Side-chain swaps in a nanobody designed against a Dermacoccaceae protein-tyrosine phosphatase

Target phosphatase (possibly one domain of the protein): MPLMLFVCTGNICRSPFAERYAAHLYQQVGQTGWEFASAGVGALTGSGIDQFMAAELRARGVDDSGFASRQLTPAVMRTADLIVGMETAHRTYVLEEFPAFVRHTFTLVQLAKAVSAADPHEHGADLVSSIGAYRPRLTDDDDVADPYQRGPEVAARTAEHIAELLDRLIPRLLV

Starting nanobody (VHH): QVQLVESGGGLVQPGRSLRLSCAASGYRSFIFVMAWYRQAPGKQRELVASITHRGGTNYADSVKGRFTISRDNGKNTVYLQMNSLKPEDTAVYYCNVNGPQYWGQGTQVTVSS

Computed backbone of the complex, before any changes:
Amino acid sequence: MPLMLFVCTGNICRSPFAERYAAHLYQQVGQTGWEFASAGVGALTGSGIDQFMAAELRARGVDDSGFASRQLTPAVMRTADLIVGMETAHRTYVLEEFPAFVRHTFTLVQLAKAVSAADPHEHGADLVSSIGAYRPRLTDDDDVADPYQRGPEVAARTAEHIAELLDRLIPRLLV
Amino acid sequence: QVQLVESGGGLVQPGRSLRLSCAASGYRSFIFVMAWYRQAPGKQRELVASITHRGGTNYADSVKGRFTISRDNGKNTVYLQMNSLKPEDTAVYYCNVNGPQYWGQGTQVTVSS
Repeated sequence: MPLMLFVCTGNICRSPFAERYAAHLYQQVGQTGWEFASAGVGALTGSGIDQFMAAELRARGVDDSGFASRQLTPAVMRTADLIVGMETAHRTYVLEEFPAFVRHTFTLVQLAKAVSAADPHEHGADLVSSIGAYRPRLTDDDDVADPYQRGPEVAARTAEHIAELLDRLIPRLLV
Repeated sequence: QVQLVESGGGLVQPGRSLRLSCAASGYRSFIFVMAWYRQAPGKQRELVASITHRGGTNYADSVKGRFTISRDNGKNTVYLQMNSLKPEDTAVYYCNVNGPQYWGQGTQVTVSS
């Protein structure tokens, strides 16, 4: 099955939210075939989702239970068909540590833009294989803000930003 | 060719302080997190403290209020200020950056009368 891997720093705020929200959207469109996972480049291993980000998931009807943070490893990378960093720096890290994945690694914003630019008749595995042709140049605007230890208002804004991007992205990859 | 060099360990009496430092060199990727771990004889290596490049910190419960982690991003150097040291803090202290698990050689801290 194709797998979308979300990557942030600690795997407790942004990437767990993205994983669970993406899986929720995918389930709601009645599709099966994509899996969603997450990892951190410097993970706080074994932690649940950050309390403020978990609250944002629950407010959207998304289950936050049973999550345990994990470190990004070569084994985790080999499971992924698309790698989605929350920041430009996450994407750069992945490309430097795992250069074979250059064609499959995006920021979340970059991927959402690429999907919006892609041929609307392409979907699933065909879209994944072609999506790199639509990749825009990276800018500072490609970062999702880090809400870690910055309070519930920053967490809420970050959650809304991720949700808006995934609302555009996930239906396009499914159909 | 990644090198992590710890320093600042030693033998001290309970209640005293030590400051550990660790410089990272030869690491090509962005350093998101620097951390201190410790390993006492016969025990598993445990996280002591971590700090993100933006200054977010995390501490083991056993050291909260006594230890302070900090970093100098310009020097790729992490520090651990250890105050009010207890015999239970006796361990080899290891510095770490990101994953995969790059480790220094460790520096011994011994807290004894």

The site comprised helical target residues A89, H90, Y93, E96 and E97, together with loops bearing T9, G10, V41 to L44, Q71, D146 and Y148 to R150. At the start, binder F32 in CDR1 lay against target T9, V41, A89, H90 and Y93, and binder V33 against target G42. Binder S29 met target Y93 and hydrogen-bonded to E97. In CDR2, R54 formed a salt bridge with target E87, and T57 made a backbone hydrogen bond to target Q149.

Residues are numbered sequentially along each chain, not by an antibody scheme. All structures and the effect of every swap were predicted by a model, not measured. Each trial altered the best binder so far, called the working design.

Trial 1, G56A in CDR2, was expected to help. The glycine had only grazed target Y148 and Q149, whereas alanine rested against Y148, although binder F32 lost its contact with target T9. The added methyl group probably gave the aromatic ring a small nonpolar partner. G56A entered the working design.

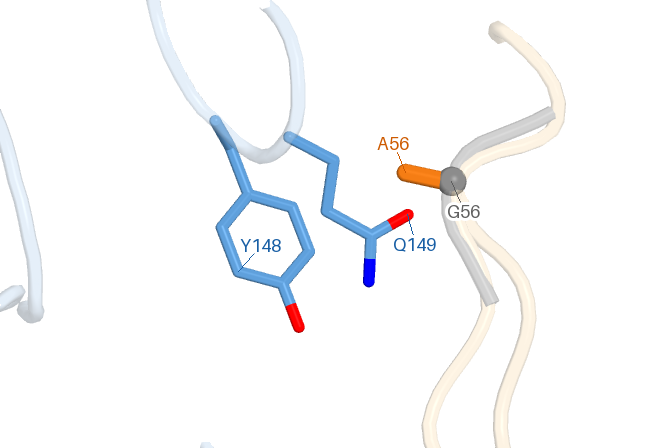
G56A beside target Y148 and Q149, with the old side chain in gray, the new one in orange and target residues in blue. Dashes in these pictures mark polar contacts in a single prediction; the text goes by what most predictions agree on, which may be fewer bonds.

In trial 2, F32L in CDR1 had a strongly negative predicted effect. Phenylalanine had spanned target V41, A89, H90 and Y93, and with leucine the model could not place the binder reliably. A smaller, branched side chain may be unable to bridge that loop and helix as a flat ring can. F32 stayed.

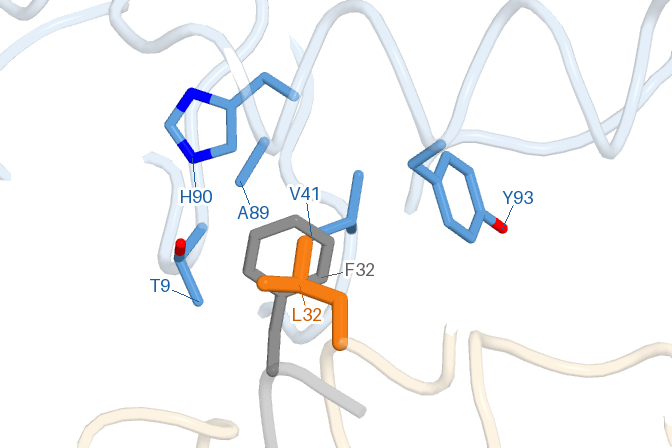
F32L with target T9, V41, A89, H90 and Y93.

Trial 3 tested F32Y, which made the design far less likely to bind, by the model. The ring was preserved, yet no dependable binding arrangement emerged, and the swap was dropped. The added hydroxyl may have lacked room or a polar partner in the largely nonpolar patch that phenylalanine had occupied.

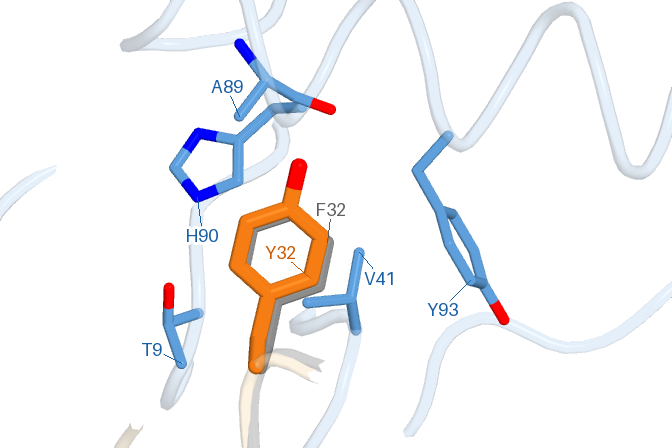
F32Y laid onto the earlier design's pose, with target T9, V41, A89, H90 and Y93.

F32I, in trial 4, was expected to reduce affinity sharply and was not kept. The binder's placement was again uncertain. Isoleucine is hydrophobic but has no flat face to offer target H90 and Y93, so the three replacements together suggested a need for phenylalanine's particular shape.

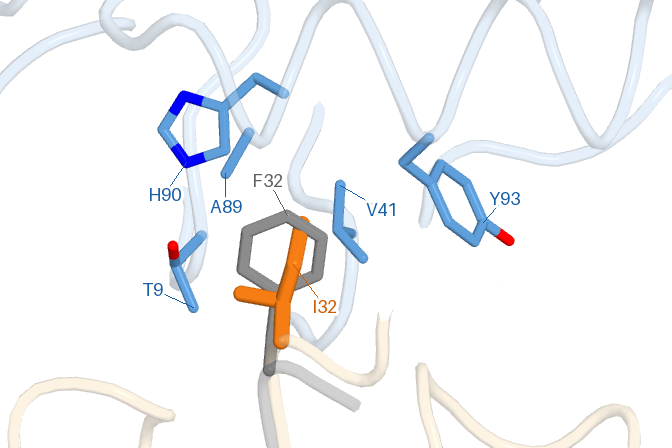
F32I among target T9, V41, A89, H90 and Y93.

Trial 5 made G99S in CDR3, and the predicted effect was strongly negative. Glycine had lain at the edge of contact with target V41, G42 and Q71, while the serine variant had no well-defined position on the target. Tight space or a backbone shape that favors glycine could account for this. G99 was retained.

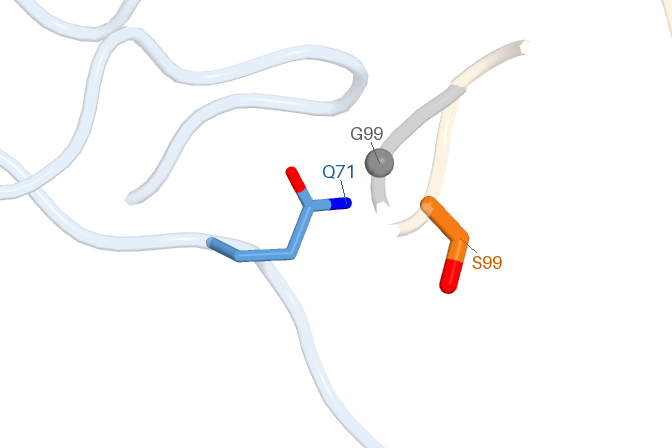
G99S near target Q71.

In trial 6, R54H in CDR2 was expected to leave affinity about unchanged. In the working design, arginine only brushed target E87 and D146, and histidine kept a similarly faint contact with D146. The salt bridge seen at the start thus seemed dispensable. With no gain, R54 remained.

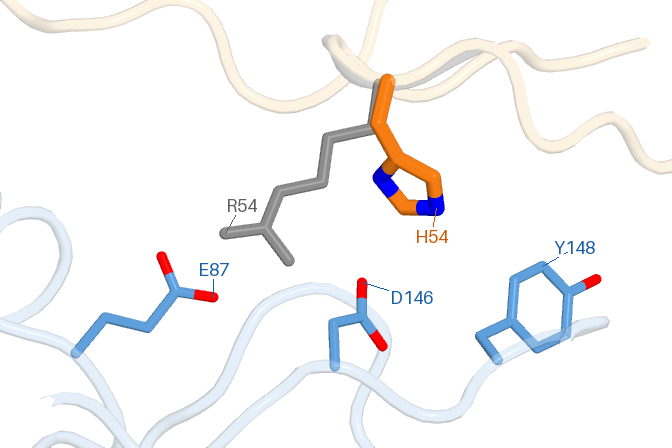
R54H with target E87, D146 and Y148.

Trial 7, Y27F in CDR1, was expected to hurt considerably. Tyrosine had made only marginal contact with target Y93 and E97, but removing its hydroxyl left the modelled complex unreliable. A polar group may be useful near that glutamate, though the contacts did not explain so large a loss. Y27 stayed.

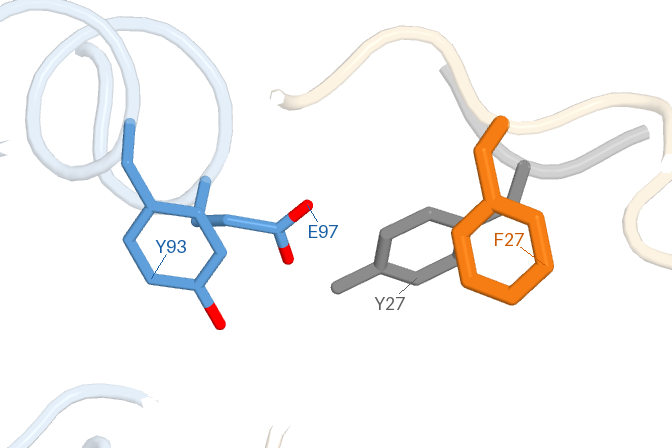
Y27F beside target Y93 and E97.

With S50K in CDR2, the design in trial 8 was much less likely to bind, by the model. Serine had just reached target L44, and the lysine variant could not be positioned with confidence. A flexible, charged side chain probably suited this nonpolar neighbor poorly. The swap was discarded.

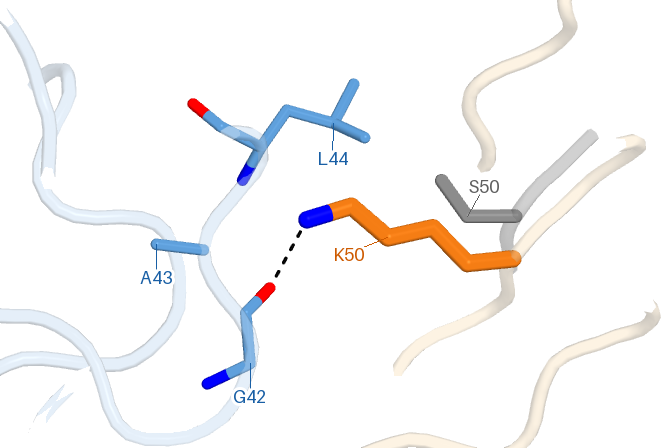
S50K with target G42, A43 and L44.

Trial 9 introduced N58I in CDR2, which was expected to reduce affinity greatly. Asparagine had rested against target L44, whereas isoleucine gave no trustworthy complex despite being a plausible partner for leucine. The polar amide may have mattered, or branching near the backbone may have fitted badly. N58 was kept.

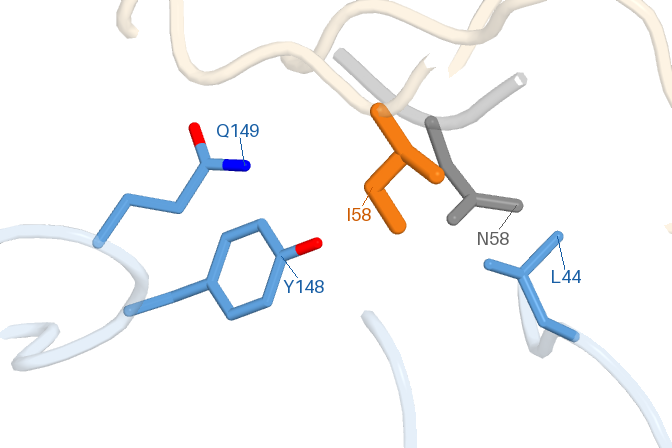
N58I with target L44, Y148 and Q149.

In trial 10, the predicted effect of R28M in CDR1 was large and negative. Arginine had lightly touched target E96, and with methionine the binding mode became uncertain. Its positive charge may have complemented the acidic target pair E96 and E97 even without a close contact. R28 remained.

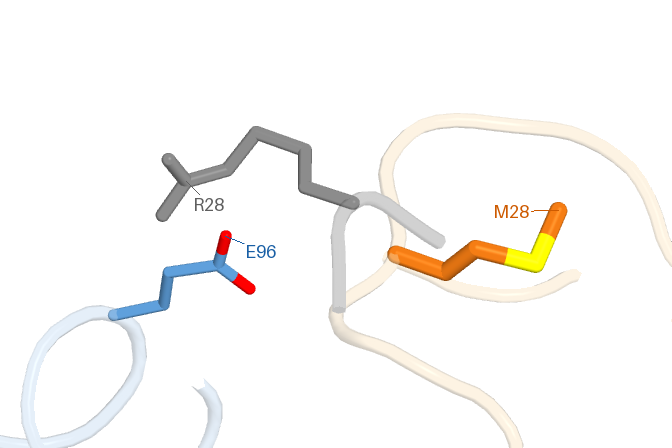
R28M near target E96.

Trial 11, S50Y, was expected to enhance affinity. Where serine had scarcely met target L44, tyrosine lay against it and hydrogen-bonded to the backbone of target G42. Set beside the lysine result, this suggested that length alone was not enough, and that the loop favored a rigid nonpolar ring with a hydrogen-bonding tip. S50Y joined G56A in the working design.

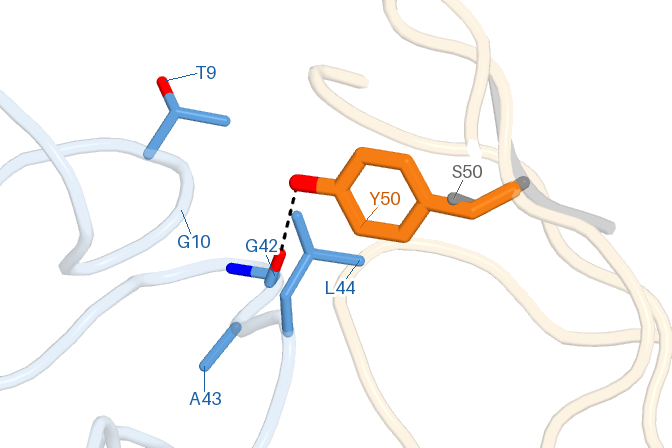
S50Y with target T9, G10, G42, A43 and L44.

Trial 12 repeated F32L on the G56A/S50Y background, where it was expected to hurt severely. Replacing the ring that contacted target V41, A89, H90 and Y93 again left the binder without a reliable placement. Binder Y50 evidently could not compensate, and F32 stayed.

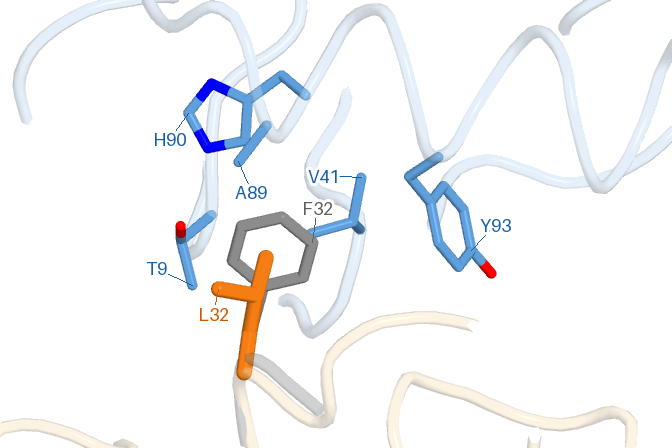
F32L laid onto the earlier design's pose, with target T9, V41, A89, H90 and Y93.

In trial 13, T52D in CDR2 had a positive predicted effect. Threonine had made no consistent target contact, and aspartate sat close to target D146. Two negative charges would ordinarily repel, so the contacts did not explain the gain. The working design became G56A/S50Y/T52D.

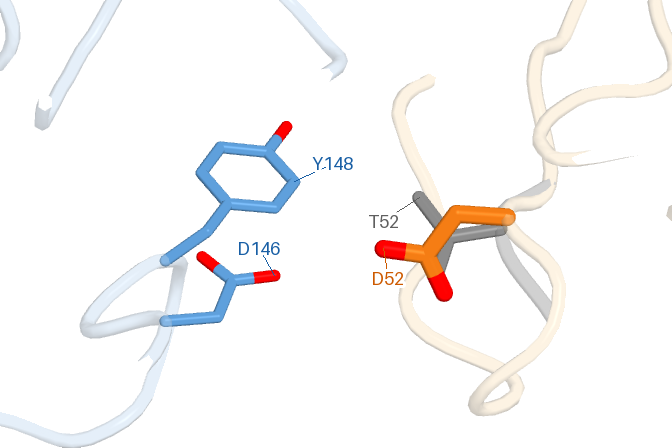
T52D beside target D146 and Y148.

Trial 14 applied F32L to this design and made it far less likely to bind, by the model. This time the contacts could be read: leucine still met target T9, V41, A89 and H90, but no longer Y93. Binder S29 also lost its contact with target Y93 and its hydrogen bond to E96, and binder Y50 lost its bond to target G42. Hydrogen bonds appeared from binder Y27 to target E97 and, through the backbone, from binder F30 to target E96, as did a salt bridge from binder R54 to target D143. These apparently did not offset the losses, and the swap was rejected.

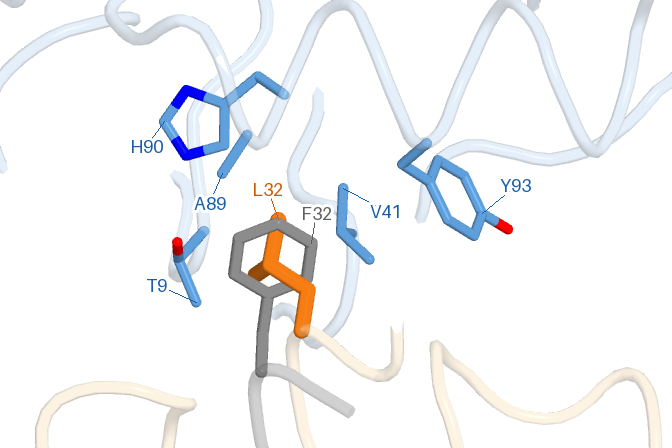
F32L among target T9, V41, A89, H90 and Y93.

V33I in CDR1, tested in trial 15, was expected to reduce affinity substantially. Isoleucine kept valine's contact with target G42 and added one with T9, but the hydrogen bond from binder Y50 to the target G42 backbone disappeared. The extra bulk may have disturbed the fit around that loop, costing more than the new contact supplied. V33 was retained.

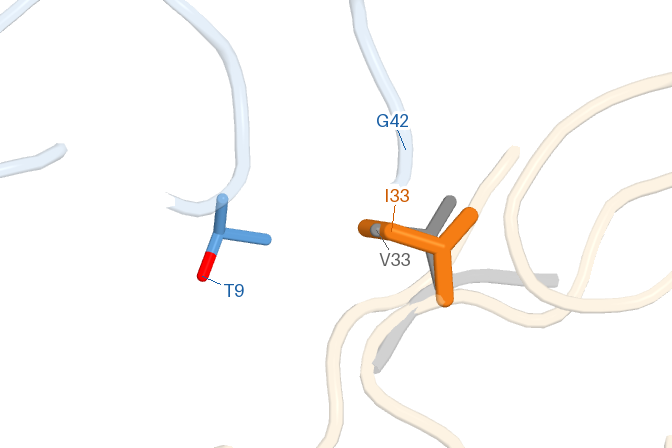
V33I with target T9 and G42.

Trial 16, G99R, was expected to hurt greatly. Glycine had skimmed target V41, G42 and Q71, and the arginine variant yielded no credible complex. Because small serine had also fared poorly, the position probably needed glycine's minimal size or backbone freedom. The working design was unchanged.

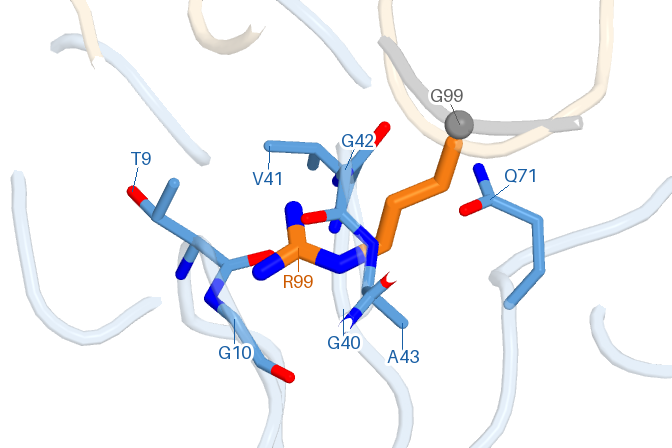
G99R laid onto the earlier design's pose, with target T9, G10, G40, V41, G42, A43, L44 and Q71.

The best design overall was S50Y/T52D/G56A. Its interface was confidently predicted, and by the model it was far more likely to bind than the starting nanobody.

Final sequence: QVQLVESGGGLVQPGRSLRLSCAASGYRSFIFVMAWYRQAPGKQRELVAYIDHRGATNYADSVKGRFTISRDNGKNTVYLQMNSLKPEDTAVYYCNVNGPQYWGQGTQVTVSS

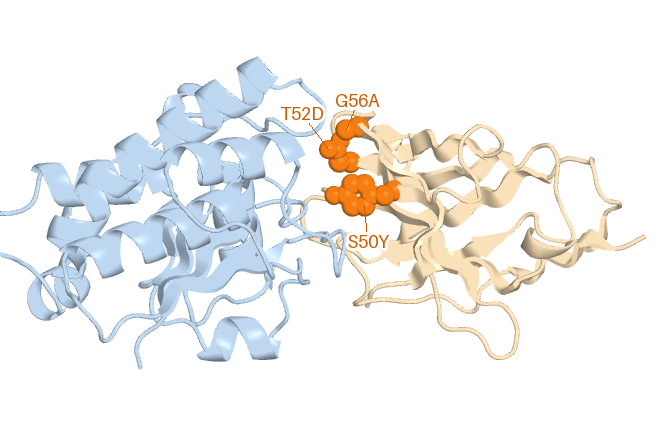
The whole final complex, with the target in pale blue, the binder in pale orange and the side chains that differ from the start as orange spheres.

The predictions favored a binder with phenylalanine at position 32, spanning target T9, V41, A89, H90 and Y93, and with S29 hydrogen-bonded to target E96 and E97. At the target loop from G42 to L44, they favored valine at binder position 33, tyrosine at 50 and asparagine at 58, the last also hydrogen-bonding to target Y148. Alanine at binder position 56 gave that target ring a small nonpolar contact. Binder T57 and N98 made backbone hydrogen bonds to target Q149 and Q71, respectively, and binder P100 lay against Q71, though these three positions and S29 were never varied. Aspartate was favored at binder position 52 for unclear reasons, and position 54 accepted either arginine or histidine.

The predictions disfavored aliphatic or hydroxyl-bearing replacements for binder F32, extra bulk at 33, lysine at 50, isoleucine at 58 and either side chain tried at 99. They also argued against removing the hydroxyl of binder Y27 or the charge of R28, even though both residues made little direct contact with the target.